Designing an antibody Fv against the EFR1 family ferrodoxin

The target is the EFR1 family ferrodoxin from Clostridium beijerinckii: MIIEEDTILYFSGTGNSLQVANDIARELGNFNLCEITSLVAKEKIKIEGKTLGIVFPVIYNRLPLVVERITKKLEINKDTYVFAVATHGGTPAEVLNKLKKLLQNNNIMLNSGFLLHMPLNNIFAFRSISIEKQNKIFQKKNIK

The starting Fv, numbered sequentially along each of VH and VL: VH: EVQLVESGGGLVQPGGSLRLSCAASGFTLPYEAFHWVRQAPGKGLEWVASIRGYSGRTSYADSVKGRFTISADTSKNTAYLQMNSLRAEDTAVYYCARVGKFGIEYWGQGTLVTVSS VL: DIQMTQSPSSLSASVGDRVTITCRASQSVHYNLAWYQQKPGKAPKLLIYSATYLQSGVPSRFSGSRSGTDFTLTISSLQPEDFATYYCQQSFLSPRTFGQGTKVEIK

The predicted pose of the binder on its target:
Amino acid sequence: MIIEEDTILYFSGTGNSLQVANDIARELGNFNLCEITSLVAKEKIKIEGKTLGIVFPVIYNRLPLVVERITKKLEINKDTYVFAVATHGGTPAEVLNKLKKLLQNNNIMLNSGFLLHMPLNNIFAFRSISIEKQNKIFQKKNIK
Amino acid sequence: EVQLVESGGGLVQPGGSLRLSCAASGFTLPYEAFHWVRQAPGKGLEWVASIRGYSGRTSYADSVKGRFTISADTSKNTAYLQMNSLRAEDTAVYYCARVGKFGIEYWGQGTLVTVSS
Amino acid sequence: DIQMTQSPSSLSASVGDRVTITCRASQSVHYNLAWYQQKPGKAPKLLIYSATYLQSGVPSRFSGSRSGTDFTLTISSLQPEDFATYYCQQSFLSPRTFGQGTKVEIK
Repeated sequence: MIIEEDTILYFSGTGNSLQVANDIARELGNFNLCEITSLVAKEKIKIEGKTLGIVFPVIYNRLPLVVERITKKLEINKDTYVFAVATHGGTPAEVLNKLKKLLQNNNIMLNSGFLLHMPLNNIFAFRSISIEKQNKIFQKKNIK
Repeated sequence: EVQLVESGGGLVQPGGSLRLSCAASGFTLPYEAFHWVRQAPGKGLEWVASIRGYSGRTSYADSVKGRFTISADTSKNTAYLQMNSLRAEDTAVYYCARVGKFGIEYWGQGTLVTVSS
Repeated sequence: DIQMTQSPSSLSASVGDRVTITCRASQSVHYNLAWYQQKPGKAPKLLIYSATYLQSGVPSRFSGSRSGTDFTLTISSLQPEDFATYYCQQSFLSPRTFGQGTKVEIK
């Protein structure tokens, strides 16, 4: 499979990462958004854009398995800029280092990684928080 | 201001050749690719070819593979479409299009290619 | 190749009507879909990019949505300048296929 455009690969988990991927695509412009779960059955995925983003949630302080699997299947151009955004509600520091190592094992350099702290996603907490307030918090991204 | 101006259209016999040009001006915006899109009389839009400014990679619709060649001359800021072995079904208005920040934002006015005996 | 099927092929409507046009992809294109407007003798104009985002300078009566492989362009209150042909296009994979078009005509 060959994707010819600048691309954001995302895994949505709780939905926060899809919202972040959409926001990044809108701000930077001209990105294809590709759900990782639909791609992991492919043997190889070639991405020919200038920029590749990988956006995913931290789940139980771990890199999602589907994100780990996709790193082994990626093929990119030598000078492609690769960034990652991990959305989290706690202490996520090691997931970007793990992703960096997995990409390095496939001869891909992770050029930048960002941790984005999101509000806690709890059913009882959502009952007490208005939808408008939740949306405002999601738009205040912390990119490091 | 970004402008795209196509030229090189005209009447040609089947089996003949034509070369279309797309001159671009106003490069205040980054771009990913030049595209050619055609529209046969009374028909819909058909993507024909693209070339990437970044990698030089080209892509073609199956209907034109082996007959058409897209190219670019960055020193002249111009894209080209070399059309060989022309057929009646290639009769169309050919649009040059360029990717802006938000997808294909910039279109030329089109140039008519008529393939007829 | 990814086939893009538009529905309806044409429609008649009055100024002020709500108009809905659908486009179905033969396989997932994620959010990689654009909507274009074309008037006779003119080049296409980008309306919606990334399935749901309004291009700058396009009136807010236009909107786009996605449900799986089904995409919708909505005009909330049709204006005289909106009588045109509308095309969807997927940009996920080559060839970057267009839908067949939907002609919106005055009733």

All structures and outcomes described here are computed predictions, and none is an experimental measurement.

1. The first design makes the replacement VL Y31H in CDR-L1, where the tyrosine grazes target Y10, L18 and L33. Predicted affinity falls, and the starting Fv remains the baseline. The variant cannot be placed reliably on the target. A smaller, more polar ring may suit this largely hydrophobic patch less well.

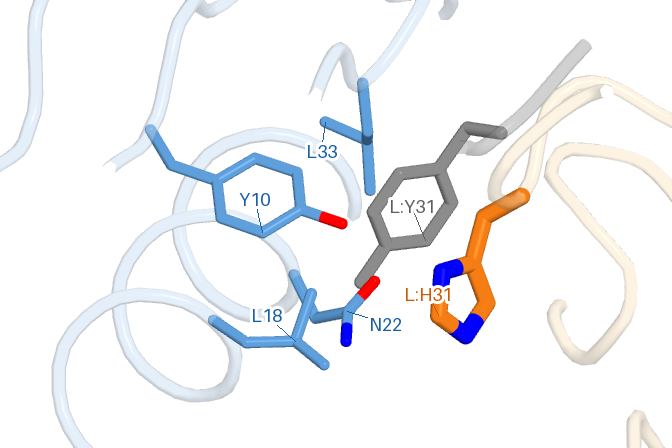
VL Y31H beside target Y10, L18, N22 and L33, with the old side chain gray, the new one orange and target residues blue. The close-ups each come from a single predicted structure, whose polar contacts are dashed; only those that persist from model to model count as bonds in the text.

2. VL N32D and VL F92M come together. The CDR-L1 asparagine lies against target N32 and hydrogen-bonds to the backbone of target L33, while the CDR-L3 phenylalanine covers target M1, I3 and C34. Binding is expected to go down, so neither is kept. No dependable complex emerges. Aspartate lacks the amide's hydrogen-bond donor and methionine lacks the ring's flat face, and either loss could matter.

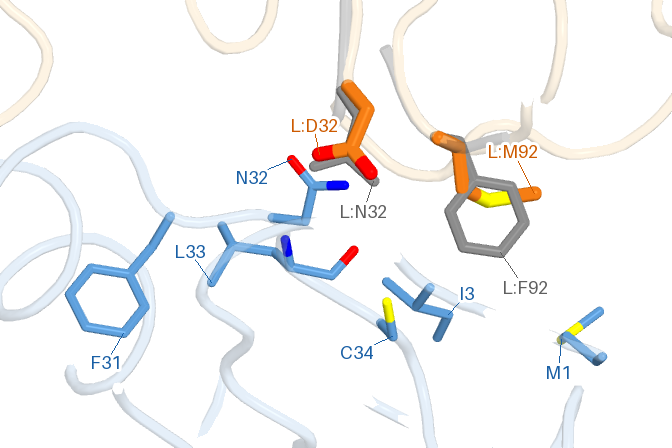
VL N32D and F92M laid onto the earlier design's pose, near target M1, I3, N32, L33 and C34.

3. VH Y54W is paired with VL Y49H. The first tyrosine, in CDR-H2, rests on target K50 and D79 and hydrogen-bonds to the latter; the second, in the framework, brushes target R26. Modelled binding improves, and this design becomes the baseline. The tryptophan lies against target G49 and K50, the histidine makes no lasting contact, and VH R52 loses its packing and backbone hydrogen bond with target E4. The broad indole may cover this loop better, although neither replacement is tested alone.

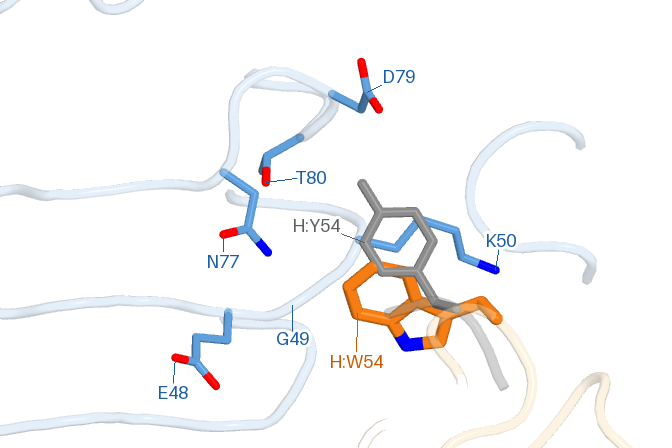
VH Y54W beside target G49, K50, N77 and D79.

4. This design combines VH R57H with VL N32R. The CDR-H2 arginine forms a salt bridge with target E48, and the asparagine touches target N32 and the backbone of target L33. The model suggests much lower affinity, and the baseline stands. The binding geometry becomes uncertain. Histidine is shorter than arginine and mostly neutral, while the incoming arginine may crowd the target strand.

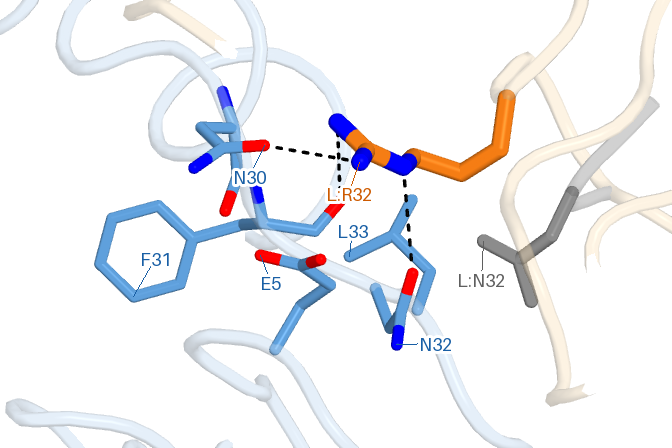
VL N32R near target N30, F31, N32 and L33.

5. VH R52Y replaces a CDR-H2 arginine that forms salt bridges with target E4 and E5. Predicted affinity drops, and the arginine stays. Tyrosine touches and hydrogen-bonds to target E4, but the salt bridges go, as does the hydrogen bond from the VH G100 backbone to target N30. Contacts gained elsewhere, with target I2 and R26, do not compensate. The adjacent glutamates probably prefer a charged partner to a neutral donor.

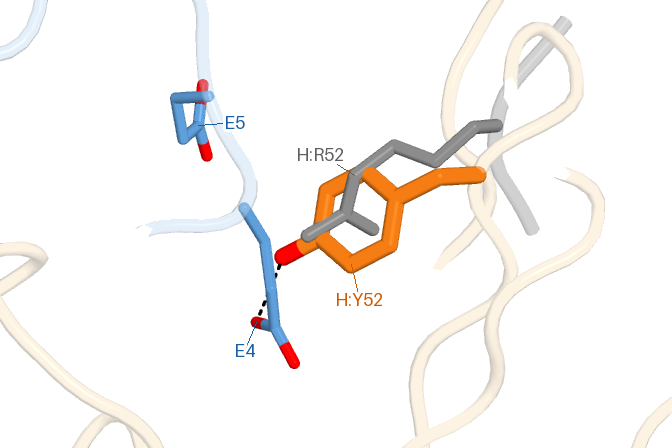
VH R52Y beside target E4 and E5.

6. VH S59K accompanies VL L93D. The CDR-H2 serine only skims target E4, and the CDR-L3 leucine sits against target I3. Binding is expected to go down sharply, and both are discarded. The model settles on no clear arrangement. Aspartate would put a charge against a hydrophobic side chain, near an acidic stretch, and lysine may be too long for the serine's place.

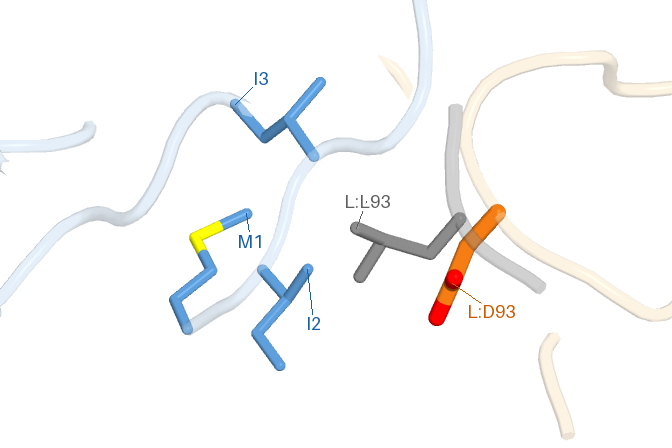
VL L93D near target M1, I2 and I3.

7. VL S94K replaces a CDR-L3 serine that hydrogen-bonds to target E4. Modelled binding is greatly weakened, leaving the baseline unchanged. The complex is no longer predicted with confidence. Although lysine complements glutamate in charge, VH R52 and VL R96 already serve this patch, and another long cation may crowd or repel them.

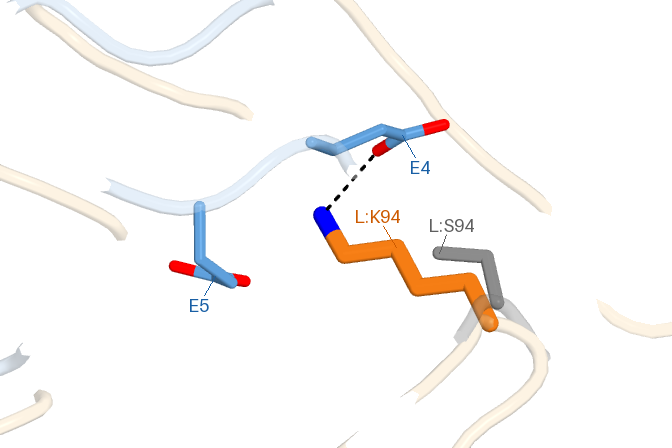
VL S94K beside target E4 and E5.

8. VH R57L is joined by VH K101R. The arginine pairs with target E48. The CDR-H3 lysine touches target E27 and G29 and hydrogen-bonds to the backbones of target R26, E27 and N30. The model suggests far lower affinity, so neither is retained. No trustworthy structure results. Leucine cannot form the salt bridge, and a guanidinium group may fit poorly among backbone oxygens that suit lysine.

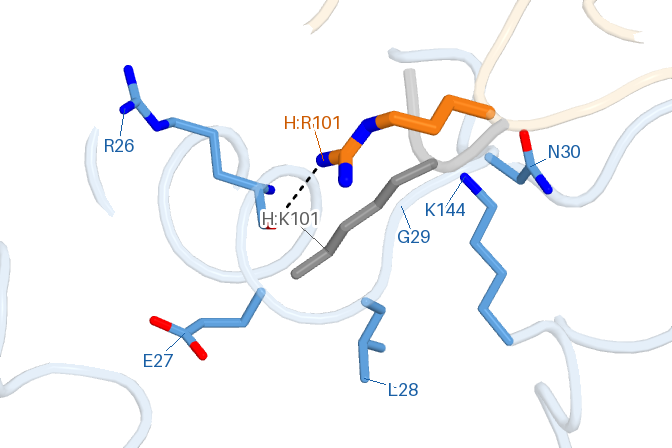
VH K101R near target R26, E27, G29 and N30.

9. VH R57L appears again, now with VL S91I in CDR-L3, where the serine's backbone hydrogen-bonds to target N32. Predicted affinity falls steeply, and the baseline is kept. The placement is again uncertain, and isoleucine may be too bulky here. Every design lacking VH R57 fares badly, which suggests that its salt bridge with target E48 matters, but each also carries another replacement.

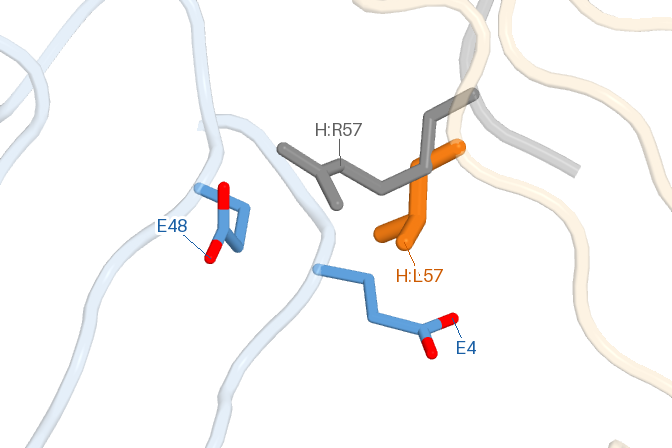
VH R57L beside target E4 and E48.

10. VL H30D replaces a CDR-L1 histidine that touches target C34 and hydrogen-bonds to target S38 and the backbone of target E35. Binding is expected to go up substantially, and this design becomes the baseline. Aspartate keeps the backbone bond, gains a hydrogen bond to target Y10, and nestles against target Y10, L33 and C34. VH R52 also regains its lost contacts with target E4. A compact acceptor seems to fit this site well enough to outweigh the like charge of nearby target E35.

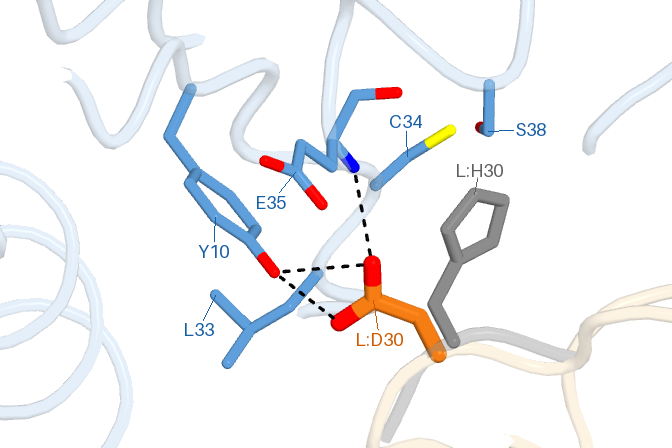
VL H30D among target Y10, L33, C34, E35 and S38.

11. VH Y31W and VH S59N are introduced together. The CDR-H1 tyrosine has only slight contact with target N142, and the serine hydrogen-bonds to target E4. Modelled binding is essentially unchanged, so neither is carried forward. Tryptophan finds no steady partner, while asparagine preserves the hydrogen bond, and small gains and losses occur elsewhere. Exchanging one neutral donor for another appears to be tolerated.

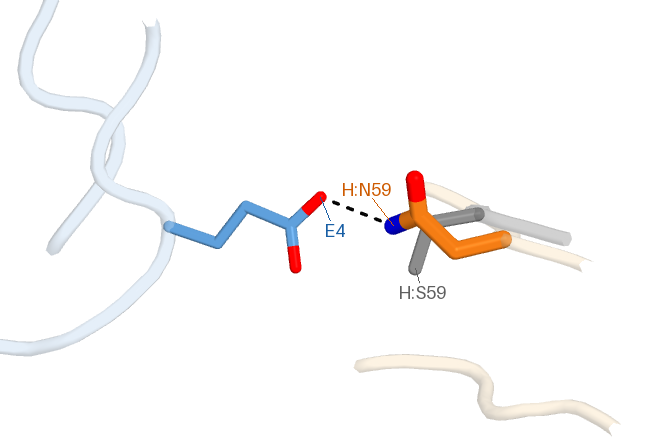
VH S59N beside target E4.

12. VH G103Y is combined with VL D30E. The CDR-H3 glycine's backbone hydrogen-bonds to target N30, and the aspartate engages target Y10 and L33 through E35. The model suggests much lower affinity, and the baseline stands. It offers no reliable complex. Tyrosine may obstruct the loop's close approach, or the longer glutamate may overshoot target Y10 and feel more repulsion from target E35.

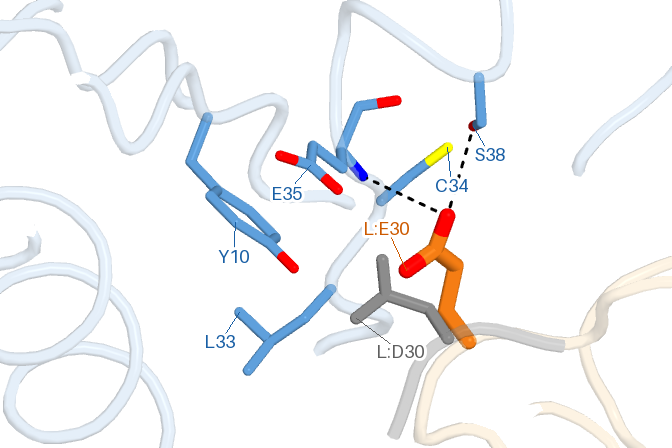
VL D30E near target Y10, L33, C34 and E35.

13. VL Y53D is paired with VL S91T. The CDR-L2 tyrosine leans on target R26, and the serine's backbone bonds to target N32. Predicted affinity rises, and both replacements enter the baseline. Aspartate forms a salt bridge with target R26, and threonine keeps the backbone bond. VH R52 gains packing against target E5, and VH R57 against target I2 and E4. The new charge pair is a plausible cause, though threonine may contribute.

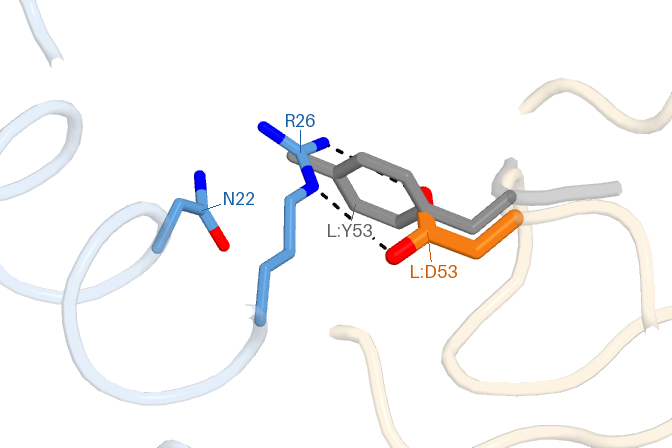
VL Y53D beside target N22 and R26.

14. VH E32G comes with the reversion VH W54Y. The CDR-H1 glutamate forms a salt bridge with target K50 while lying near the like-charged target D6. The tryptophan now spans target G49, K50, N77 and D79. Binding is expected to go down sharply, and both replacements are dropped. Glycine makes no persistent contact, and tyrosine rests only on target K50. Losing the salt bridge and the wider aromatic cover probably outweighs any relief from repulsion.

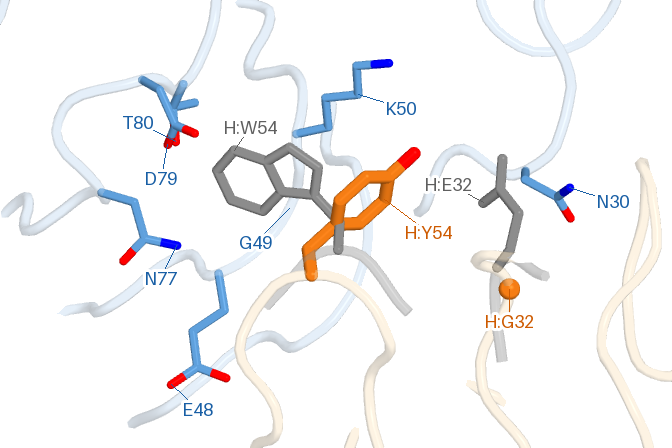
VH W54Y and E32G near target G49, K50, N77 and D79.

15. VH G100P replaces a CDR-H3 glycine whose backbone hydrogen-bonds to target N30. Modelled binding is weakened, and the glycine stays. Proline scarcely reaches target N30. Neighbouring VH K101 loses its hydrogen bonds to the backbones of target E27 and N30, and VH F102 leaves target R26. Proline's rigid ring and missing amide hydrogen probably disturb the loop.

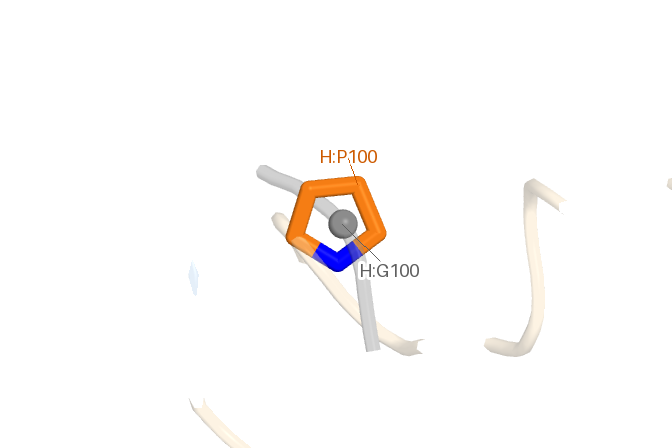
VH G100P, with no target residue close enough to be drawn.

16. VH G100A is combined with VL R96A. The glycine bonds to target N30, and the CDR-L3 arginine forms salt bridges with target E4 and E5. The model suggests far lower affinity, so neither is adopted. VH A100 keeps the backbone bond, but VL A96 has no stable contact, and VH R52 and K101 each lose some of theirs. The missing salt bridges are the likelier cause, although the added methyl in CDR-H3 may share responsibility.

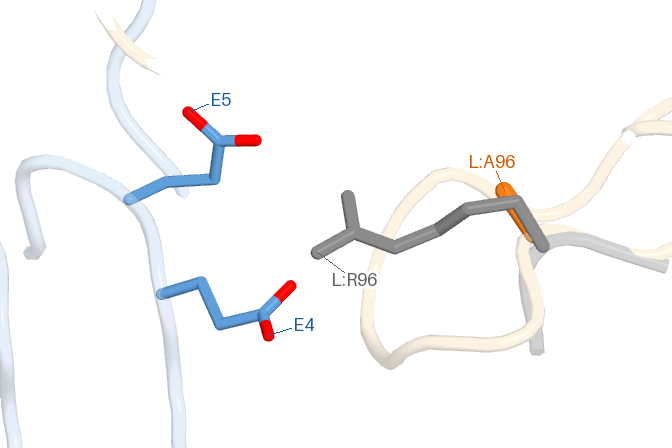
VL R96A beside target E4 and E5.

The best design overall is design 13, which carries VH Y54W and VL H30D, Y49H, Y53D and S91T. Its interface is modelled with confidence, and its predicted binding is far better than that of the starting Fv.

Its sequence is: VH: EVQLVESGGGLVQPGGSLRLSCAASGFTLPYEAFHWVRQAPGKGLEWVASIRGWSGRTSYADSVKGRFTISADTSKNTAYLQMNSLRAEDTAVYYCARVGKFGIEYWGQGTLVTVSS VL: DIQMTQSPSSLSASVGDRVTITCRASQSVDYNLAWYQQKPGKAPKLLIHSATDLQSGVPSRFSGSRSGTDFTLTISSLQPEDFATYYCQQTFLSPRTFGQGTKVEIK

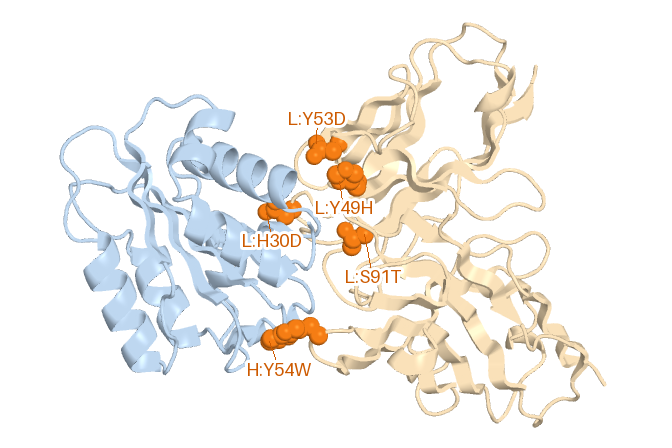
The final complex, with the target pale blue, the binder pale orange and side chains that differ from the start shown as orange spheres.

The predictions favor a binder that matches this target's charges site by site. Arginines at VH 52 and VL 96 meet target E4 and E5, with small neutral donors at VH 59 and VL 94 beside them. VH R57 pairs with target E48, VH E32 with target K50, and VL D53 with target R26.

They also favor close fit. The clearest single gain comes from aspartate at VL 30, near target Y10 and the E35 backbone. The best design places tryptophan at VH 54 over the target G49 and K50 loop, VL F92 and L93 on the hydrophobic target N-terminus, and VL Y31 against target L18. VL N32 and T91 hydrogen-bond to the target strand at N32 and L33, while VH G100, K101 and G103 hold target N30 through their backbones.

The predictions disfavor removing the arginines, putting lysine at VL 94, histidine at VL 31 or proline at VH 100. Less certainly, since these changes come only in pairs, they also disfavor a charge at VL 32 or 93, a longer acid at VL 30, and large side chains at VL 91 or VH 103.